Scientist: A tyrosine lies among greasy side chains on the strands of our target, the Colicin E3-like ribonuclease domain-containing protein from Carbonactinospora thermoautotrophica.

The target sequence is: MVAFGQKGDQARPKRKPKKPQQERVWNCSPGESDVWQDLKPYKRGWKTDGRGNFYQWDYRHNDIEMWEKRGSRLYHVGSVDPENGDLYKGPKHKPMRLPW

The starting nanobody is: EVQLVESGGGLVQAGDSLRLSCTASGRISRIYLMAWFRQAPGKEREFVSVIRWKDGSTDYADSVRGRFSISADSAKNTVYLQMNSLKPEDTAVYYCAVRFGFITRSPRDEEYYDHWGQGTQVTVSS

Structure prediction before any mutation:
Amino acid sequence: MVAFGQKGDQARPKRKPKKPQQERVWNCSPGESDVWQDLKPYKRGWKTDGRGNFYQWDYRHNDIEMWEKRGSRLYHVGSVDPENGDLYKGPKHKPMRLPW
Amino acid sequence: EVQLVESGGGLVQAGDSLRLSCTASGRISRIYLMAWFRQAPGKEREFVSVIRWKDGSTDYADSVRGRFSISADSAKNTVYLQMNSLKPEDTAVYYCAVRFGFITRSPRDEEYYDHWGQGTQVTVSS
Repeated sequence: MVAFGQKGDQARPKRKPKKPQQERVWNCSPGESDVWQDLKPYKRGWKTDGRGNFYQWDYRHNDIEMWEKRGSRLYHVGSVDPENGDLYKGPKHKPMRLPW
Repeated sequence: EVQLVESGGGLVQAGDSLRLSCTASGRISRIYLMAWFRQAPGKEREFVSVIRWKDGSTDYADSVRGRFSISADSAKNTVYLQMNSLKPEDTAVYYCAVRFGFITRSPRDEEYYDHWGQGTQVTVSS
């Protein structure tokens, strides 16, 4: 994640090492997200940017999950802010085989 | 095709100001970032500044922070770099670059950008 106007330690400058807290849930539907709407449709509800990355809407958080294709697998890159397009959370899911 | 045309370079004295402009034209899709990089003789091209098109947020290399200011006129697809208190070490060819799309990964890395201008020379004499 890259945060403008901050030093090199991205995202949460005043926060300590990870501890329990409520995860952000966006008030945004896929239809309201210009970021989501600008991505190109792919297969089985996935979208792509045409650059080897693939995206799913995350209905639990109402954000966008970004995956990078490497060979026959997808690697989780992180979560994308549905309003401004920033990658605001890092990876947390294991690699998967292509789901199409 | 996308074209980026820089202008505003020139020869100035230390302490002077210059304003660079870069206008994007052609097959313009959604601009996400516009940035300035520079390359001094015998050195690698280095990041100078970037602006996020949607919300106007900015970042700067430490060597120019407080002296340079990036801004945009989205109606004209134009980005500006106001360079104040210029120093001889600011001498370089300044390049404009654009990234389309919305997702930011490495905005300081020149490989992140999709299109580049041909550059404008800035020379700062003592």

Colleague: Numbering runs sequentially along each chain, and that residue is target Tyr55. Every structure and every shift in binding here comes from calculation, not experiment.

Scientist: What does p.Lys54Gly do in the nanobody's CDR2?

Colleague: Computed binding hardly moves. Lys54's hydrogen bond to the target's Glu83 backbone disappears, so it seems dispensable. The starting design stays the current lead.

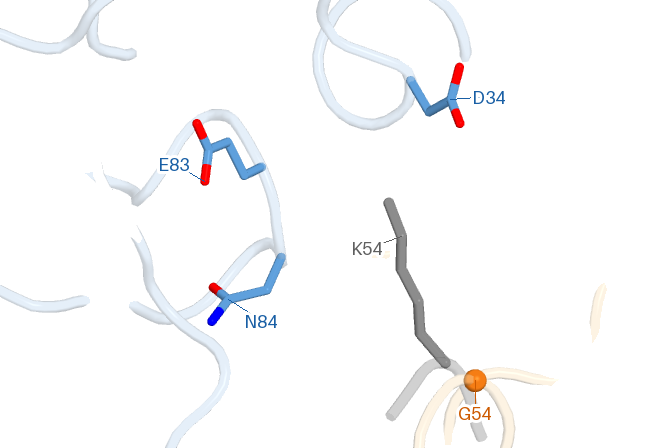
The p.Lys54Gly swap near target Asp34, Glu83 and Asn84, with the old side chain gray, the new one orange and target residues blue. Only one of the repeated predictions is pictured each time, with dashes for its possible hydrogen bonds; the text follows the consensus of the predictions, so the two can differ.

Scientist: And p.Ser106Ala/p.Pro107Glu, in CDR3?

Colleague: The modelled interaction gets weaker. Ser106 has no lasting contact, while Pro107 rests against target Val2 and Phe4. Losing that packing may matter, but the variant cannot be placed reliably.

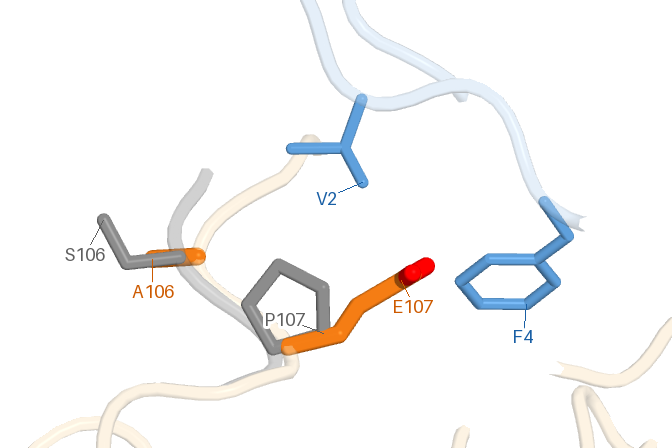
The p.Ser106Ala/p.Pro107Glu variant laid onto the earlier pose, beside target Val2 and Phe4.

Scientist: What about p.Thr104Val?

Colleague: Computed binding goes up sharply, making this the current lead. Thr104 only grazes target Gly85 and Leu87, whereas Val104 forms backbone-to-backbone hydrogen bonds with both and nestles against Gly85. Trading a hydroxyl for a methyl may help the loop settle there. The pose shifts, and binder Lys54 pairs with target Asp34.

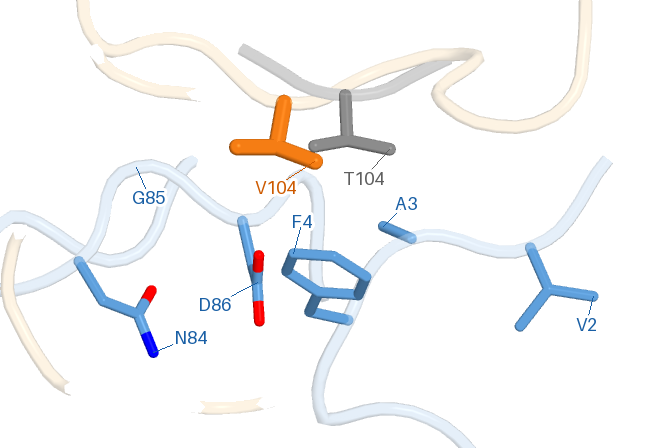
The p.Thr104Val swap with target Phe4, Asn84, Gly85 and Asp86.

Scientist: How does p.Arg52Lys/p.Pro107Leu compare?

Colleague: It is strongly disfavored by the calculation. Lys52 keeps arginine's salt bridge to target Asp86 but loses its packing against Phe4 and Asn84. Neither residue at 107 makes steady contact. The nanobody moves and Val104 loses its backbone bonds, so preserving charge seems insufficient.

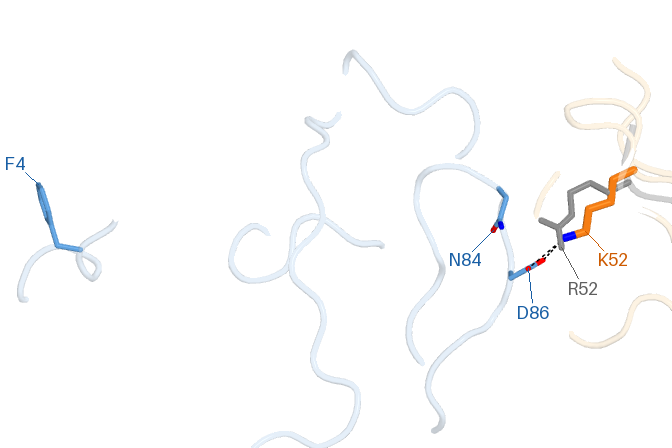
The p.Arg52Lys swap with target Phe4, Asn84 and Asp86.

Scientist: And p.Phe100Asp/p.Pro107Lys?

Colleague: This is expected to be a stronger binder and becomes the current lead. Asp100 retains a backbone hydrogen bond to target Arg51, and Lys107 adds a salt bridge to Asp86. Both charges suit their neighbors, though either could be responsible. In the shifted pose, binder Ile103 also reaches target Val35 and Leu39, while Val104 lets go of Gly85.

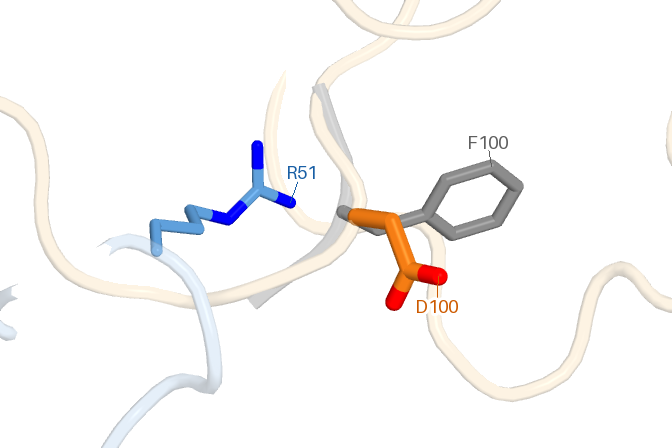
The p.Phe100Asp swap beside target Arg51.

Scientist: What happens with p.Arg30Lys/p.Arg52Tyr/p.Gly101Ala, across all three CDRs?

Colleague: Computed binding falls steeply. In the current lead, Arg30 and Arg52 pair with target Asp38 and Asp86, and Gly101 brushes Asp38. Tyrosine cannot supply that charge, but without a trustworthy pose the cause is uncertain.

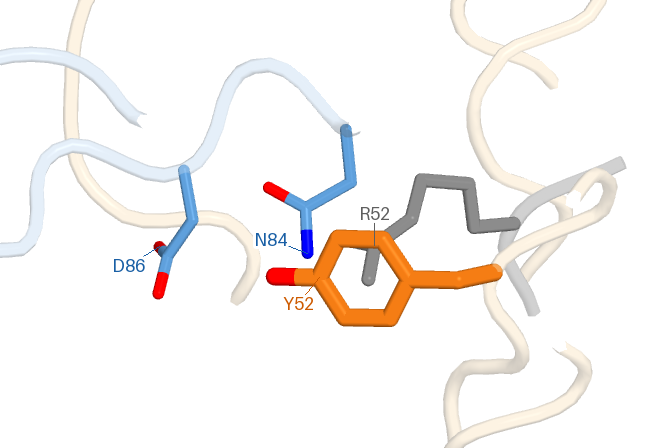
The p.Arg52Tyr swap with target Asn84 and Asp86.

Scientist: How about p.Arg99Lys/p.Asp100Phe/p.Val104Thr?

Colleague: It is far inferior by the score. Lys99 remains near the like charge of target Arg51 without arginine's packing, Phe100 loses the backbone bond there, and Thr104 makes only glancing contact. Two swaps undo earlier ones, which may contribute.

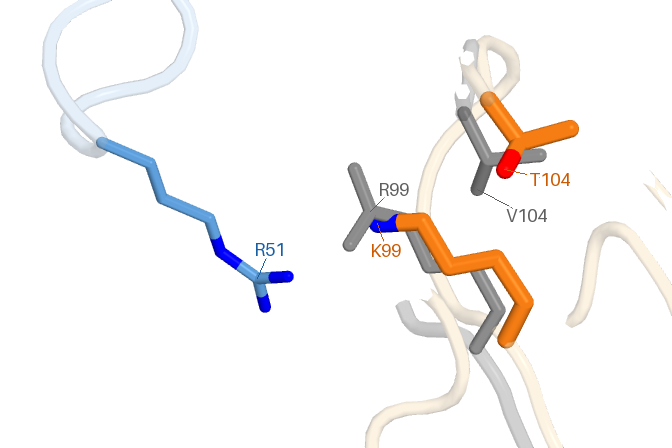
The p.Arg99Lys/p.Val104Thr swaps, shown with target Arg51.

Scientist: And p.Phe102Tyr/p.Ile103Val?

Colleague: The modelled interaction gets much weaker. Tyr102 lies against target Asp34, Val35 and Asp38, just as phenylalanine does. Val103 keeps target Tyr55, Met66 and Val80 but no longer reaches Val35 or Leu39.

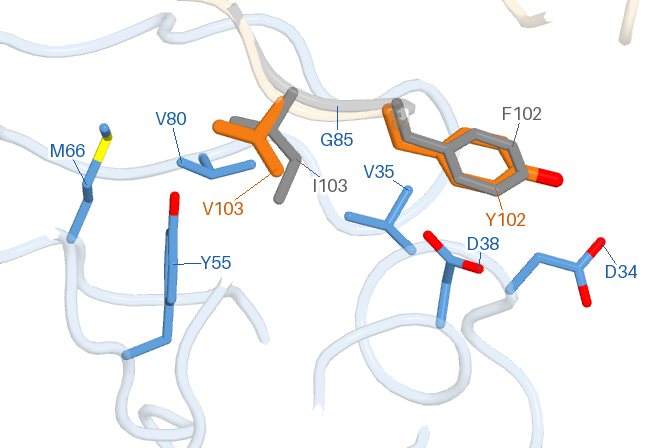
The p.Phe102Tyr/p.Ile103Val swaps, old binder laid onto the new pose, with target Val35, Asp38, Tyr55 and Met66.

Scientist: What does p.Ile103Val do alone?

Colleague: Computed binding goes down, though less than for the pair. The same two contacts vanish, suggesting that isoleucine's extra carbon helps span the hydrophobic pocket between the target's helix and strands.

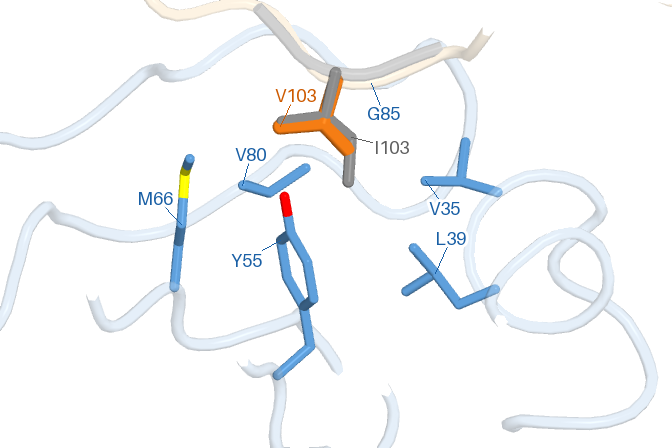
The p.Ile103Val swap among target Val35, Leu39, Tyr55, Met66 and Val80.

Scientist: Where does p.Ile31Thr/p.Asp114Tyr land?

Colleague: It is expected to be a much weaker binder. Thr31 adds only faint contact with target Asp34 and Asp38. Tyr114 replaces a salt bridge to target Arg51 with packing, and binder Arg99 loses contact there. That arginine probably prefers an acidic partner.

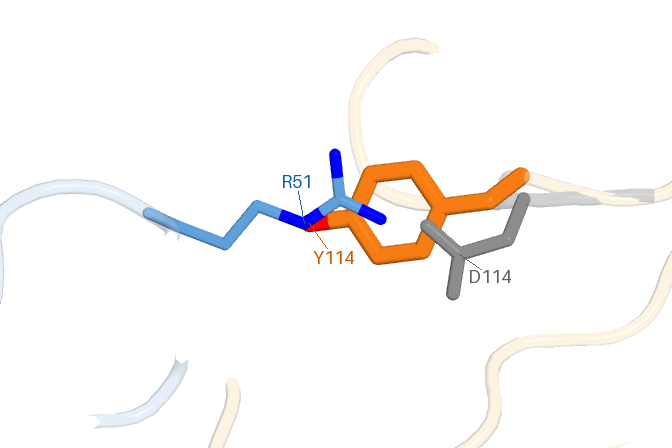
The p.Asp114Tyr swap near target Arg51, old binder laid onto the new pose.

Scientist: And p.Arg99Leu?

Colleague: The calculation heavily disfavors it. Arg99 lies against target Arg51 despite their like charges, whereas leucine scarcely reaches it. Binder Tyr32 and Ile103 also lose contacts with target Asp38 and Met66, respectively. Arginine's packing and support of the loop may outweigh the repulsion.

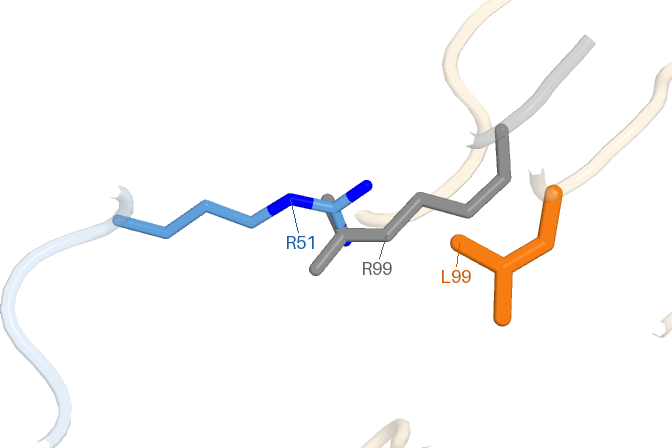
The p.Arg99Leu swap beside target Arg51.

Scientist: What comes of p.Ile103Gly?

Colleague: Computed binding drops a long way. No dependable pose emerges, but glycine has no side chain to put in isoleucine's pocket, and it may loosen CDR3.

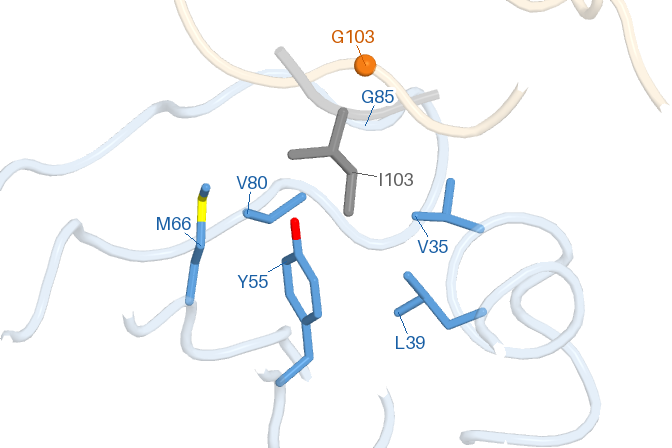
The p.Ile103Gly swap with target Val35, Leu39, Tyr55, Met66 and Val80.

Scientist: How does p.Arg52Pro/p.Phe102Leu fare?

Colleague: By the score, it is greatly inferior. Pro52 gives up target Asn84 and Asp86, and the pose shifts. Leu102 touches only Val35 on the target helix, where the broader ring also covers Asp34 and Asp38. Either loss could matter.

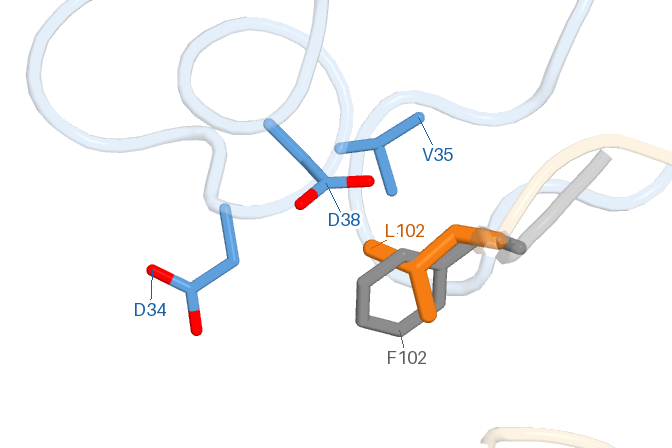
The p.Phe102Leu swap with target Asp34, Val35 and Asp38, old binder laid onto the new pose.

Scientist: And p.Arg52Gln/p.Val104Trp?

Colleague: The modelled interaction weakens greatly. Gln52 bonds to the target's Asn84 backbone but forfeits the Asp86 salt bridge. Trp104 gains packing on target Gly85 and Asp86 and a hydrogen bond to the latter, yet these neutral contacts apparently do not compensate.

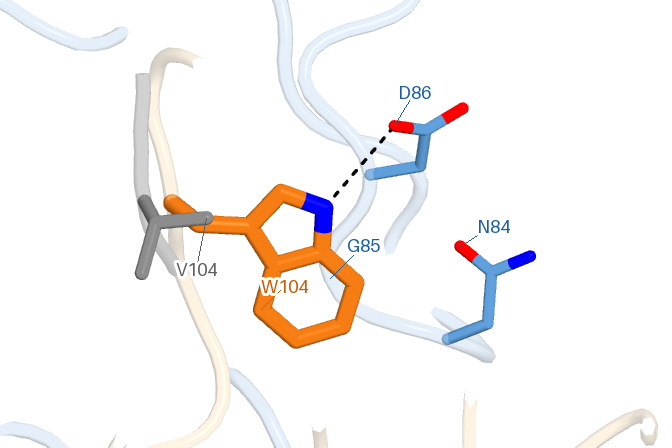
The p.Val104Trp swap with target Asn84, Gly85 and Asp86.

Scientist: What about p.Arg52Leu/p.Arg105Ile/p.Asp114Trp?

Colleague: Computed binding goes down severely. The original residues form salt bridges with target Asp86, Glu68 and Arg51, respectively. Hydrophobic replacements cannot do that, a plausible explanation, although the variant's placement is unreliable.

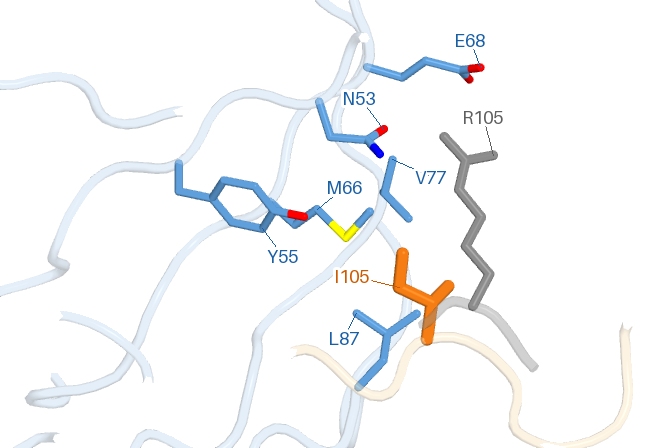
The p.Arg105Ile swap with target Asn53, Met66, Glu68 and Val77.

Scientist: And p.Tyr32His/p.Phe102Tyr/p.Tyr112Asp?

Colleague: The calculation favors it, so it becomes the current lead. His32 loses tyrosine's contacts with target Asp38, Tyr102 covers the same helix residues, and position 112 stays uninvolved. Those contacts don't explain the gain. It may come indirectly, as binder Arg52 and Asp55 form new hydrogen bonds to target Asn84.

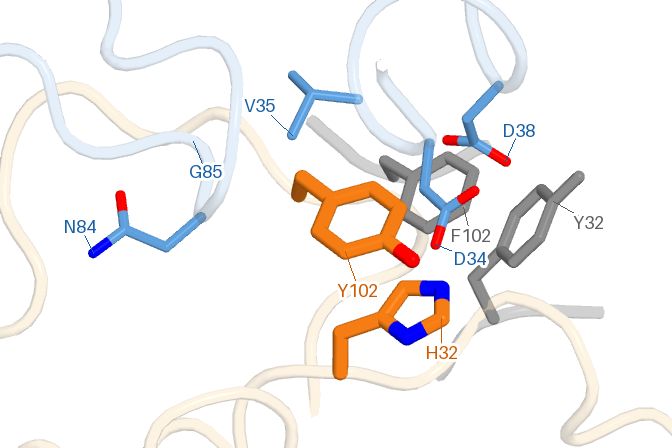
The p.Tyr32His/p.Phe102Tyr swaps with target Asp34, Val35, Asp38 and Asn84.

Scientist: What does p.Arg99Gln/p.Gly101Lys do?

Colleague: A far weaker binder is expected. Gln99 leaves target Arg51, and Lys101, like glycine, merely skims Asp38 without a salt bridge. The new bonds to target Asn84 also disappear.

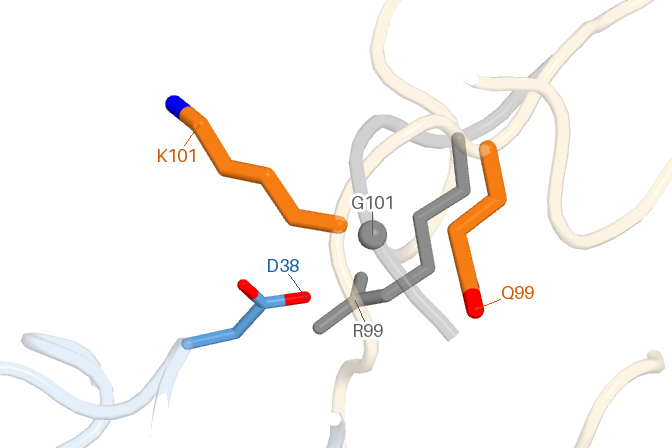
The p.Arg99Gln/p.Gly101Lys swaps with target Asp38, old binder laid onto the new pose.

Scientist: How about p.Arg52Asn/p.Asp55Trp/p.Ile103Thr?

Colleague: The modelled interaction gets far weaker. Asn52 loses target Asp86, while Trp55 leans on target Glu83 and Asn84 and bonds to the Glu83 backbone. Thr103 hydrogen-bonds to target Tyr55 but abandons the rest of the pocket, probably a poor trade.

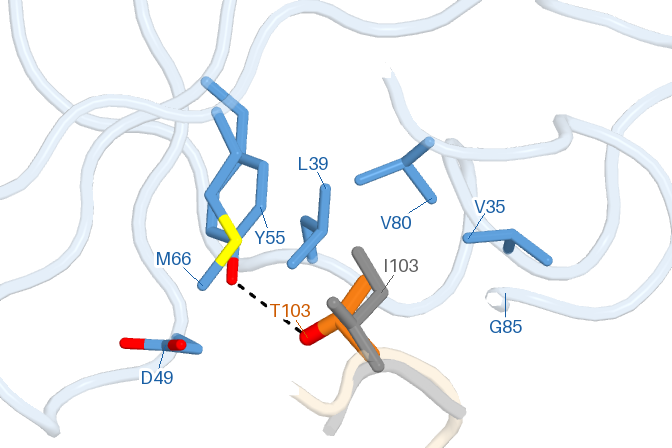
The p.Ile103Thr swap among target Val35, Leu39, Tyr55, Met66 and Val80.

Scientist: And p.Asp55Ser?

Colleague: Computed binding is essentially unchanged. Serine drops the hydrogen bond to target Asn84, which therefore seems to contribute little. The current lead keeps Asp55.

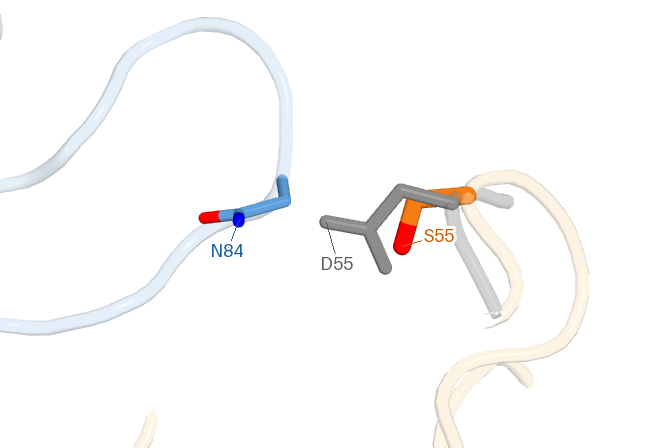
The p.Asp55Ser swap beside target Asn84.

Scientist: Which design is best overall?

Colleague: The one carrying p.Tyr32His/p.Phe100Asp/p.Phe102Tyr/p.Thr104Val/p.Pro107Lys/p.Tyr112Asp. It is expected to be a much stronger binder than the start, and its interface is modelled with confidence.

Its sequence is: EVQLVESGGGLVQAGDSLRLSCTASGRISRIHLMAWFRQAPGKEREFVSVIRWKDGSTDYADSVRGRFSISADSAKNTVYLQMNSLKPEDTAVYYCAVRDGYIVRSKRDEEDYDHWGQGTQVTVSS

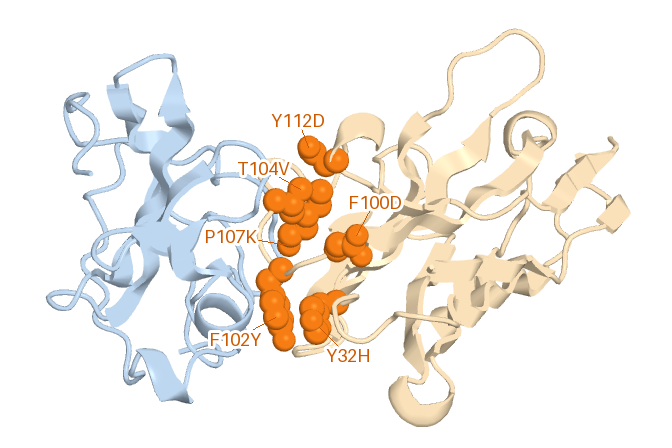
The whole final complex, target pale blue and binder pale orange, with side chains that differ from the start as orange spheres.

Scientist: So what does this target want from a binder?

Colleague: The predictions favor a hydrophobic center ringed by charges. Binder Ile103 fills the pocket by target Tyr55, an aromatic ring at 102 covers the helix, and valine is preferred to threonine at 104. Binder Arg99 packs against target Arg51, with Asp100 and Asp114 alongside. Binder Arg52 and Lys107 pair with target Asp86, Arg105 with Glu68, and Arg30 with Asp38, though those positions change only in combined steps.

Binder positions 54 and 55 each tolerate a smaller residue. The predictions argue against shrinking Ile103, replacing Arg99 or Arg52, or trading the salt bridges at 105 and 114 for neutral bulk.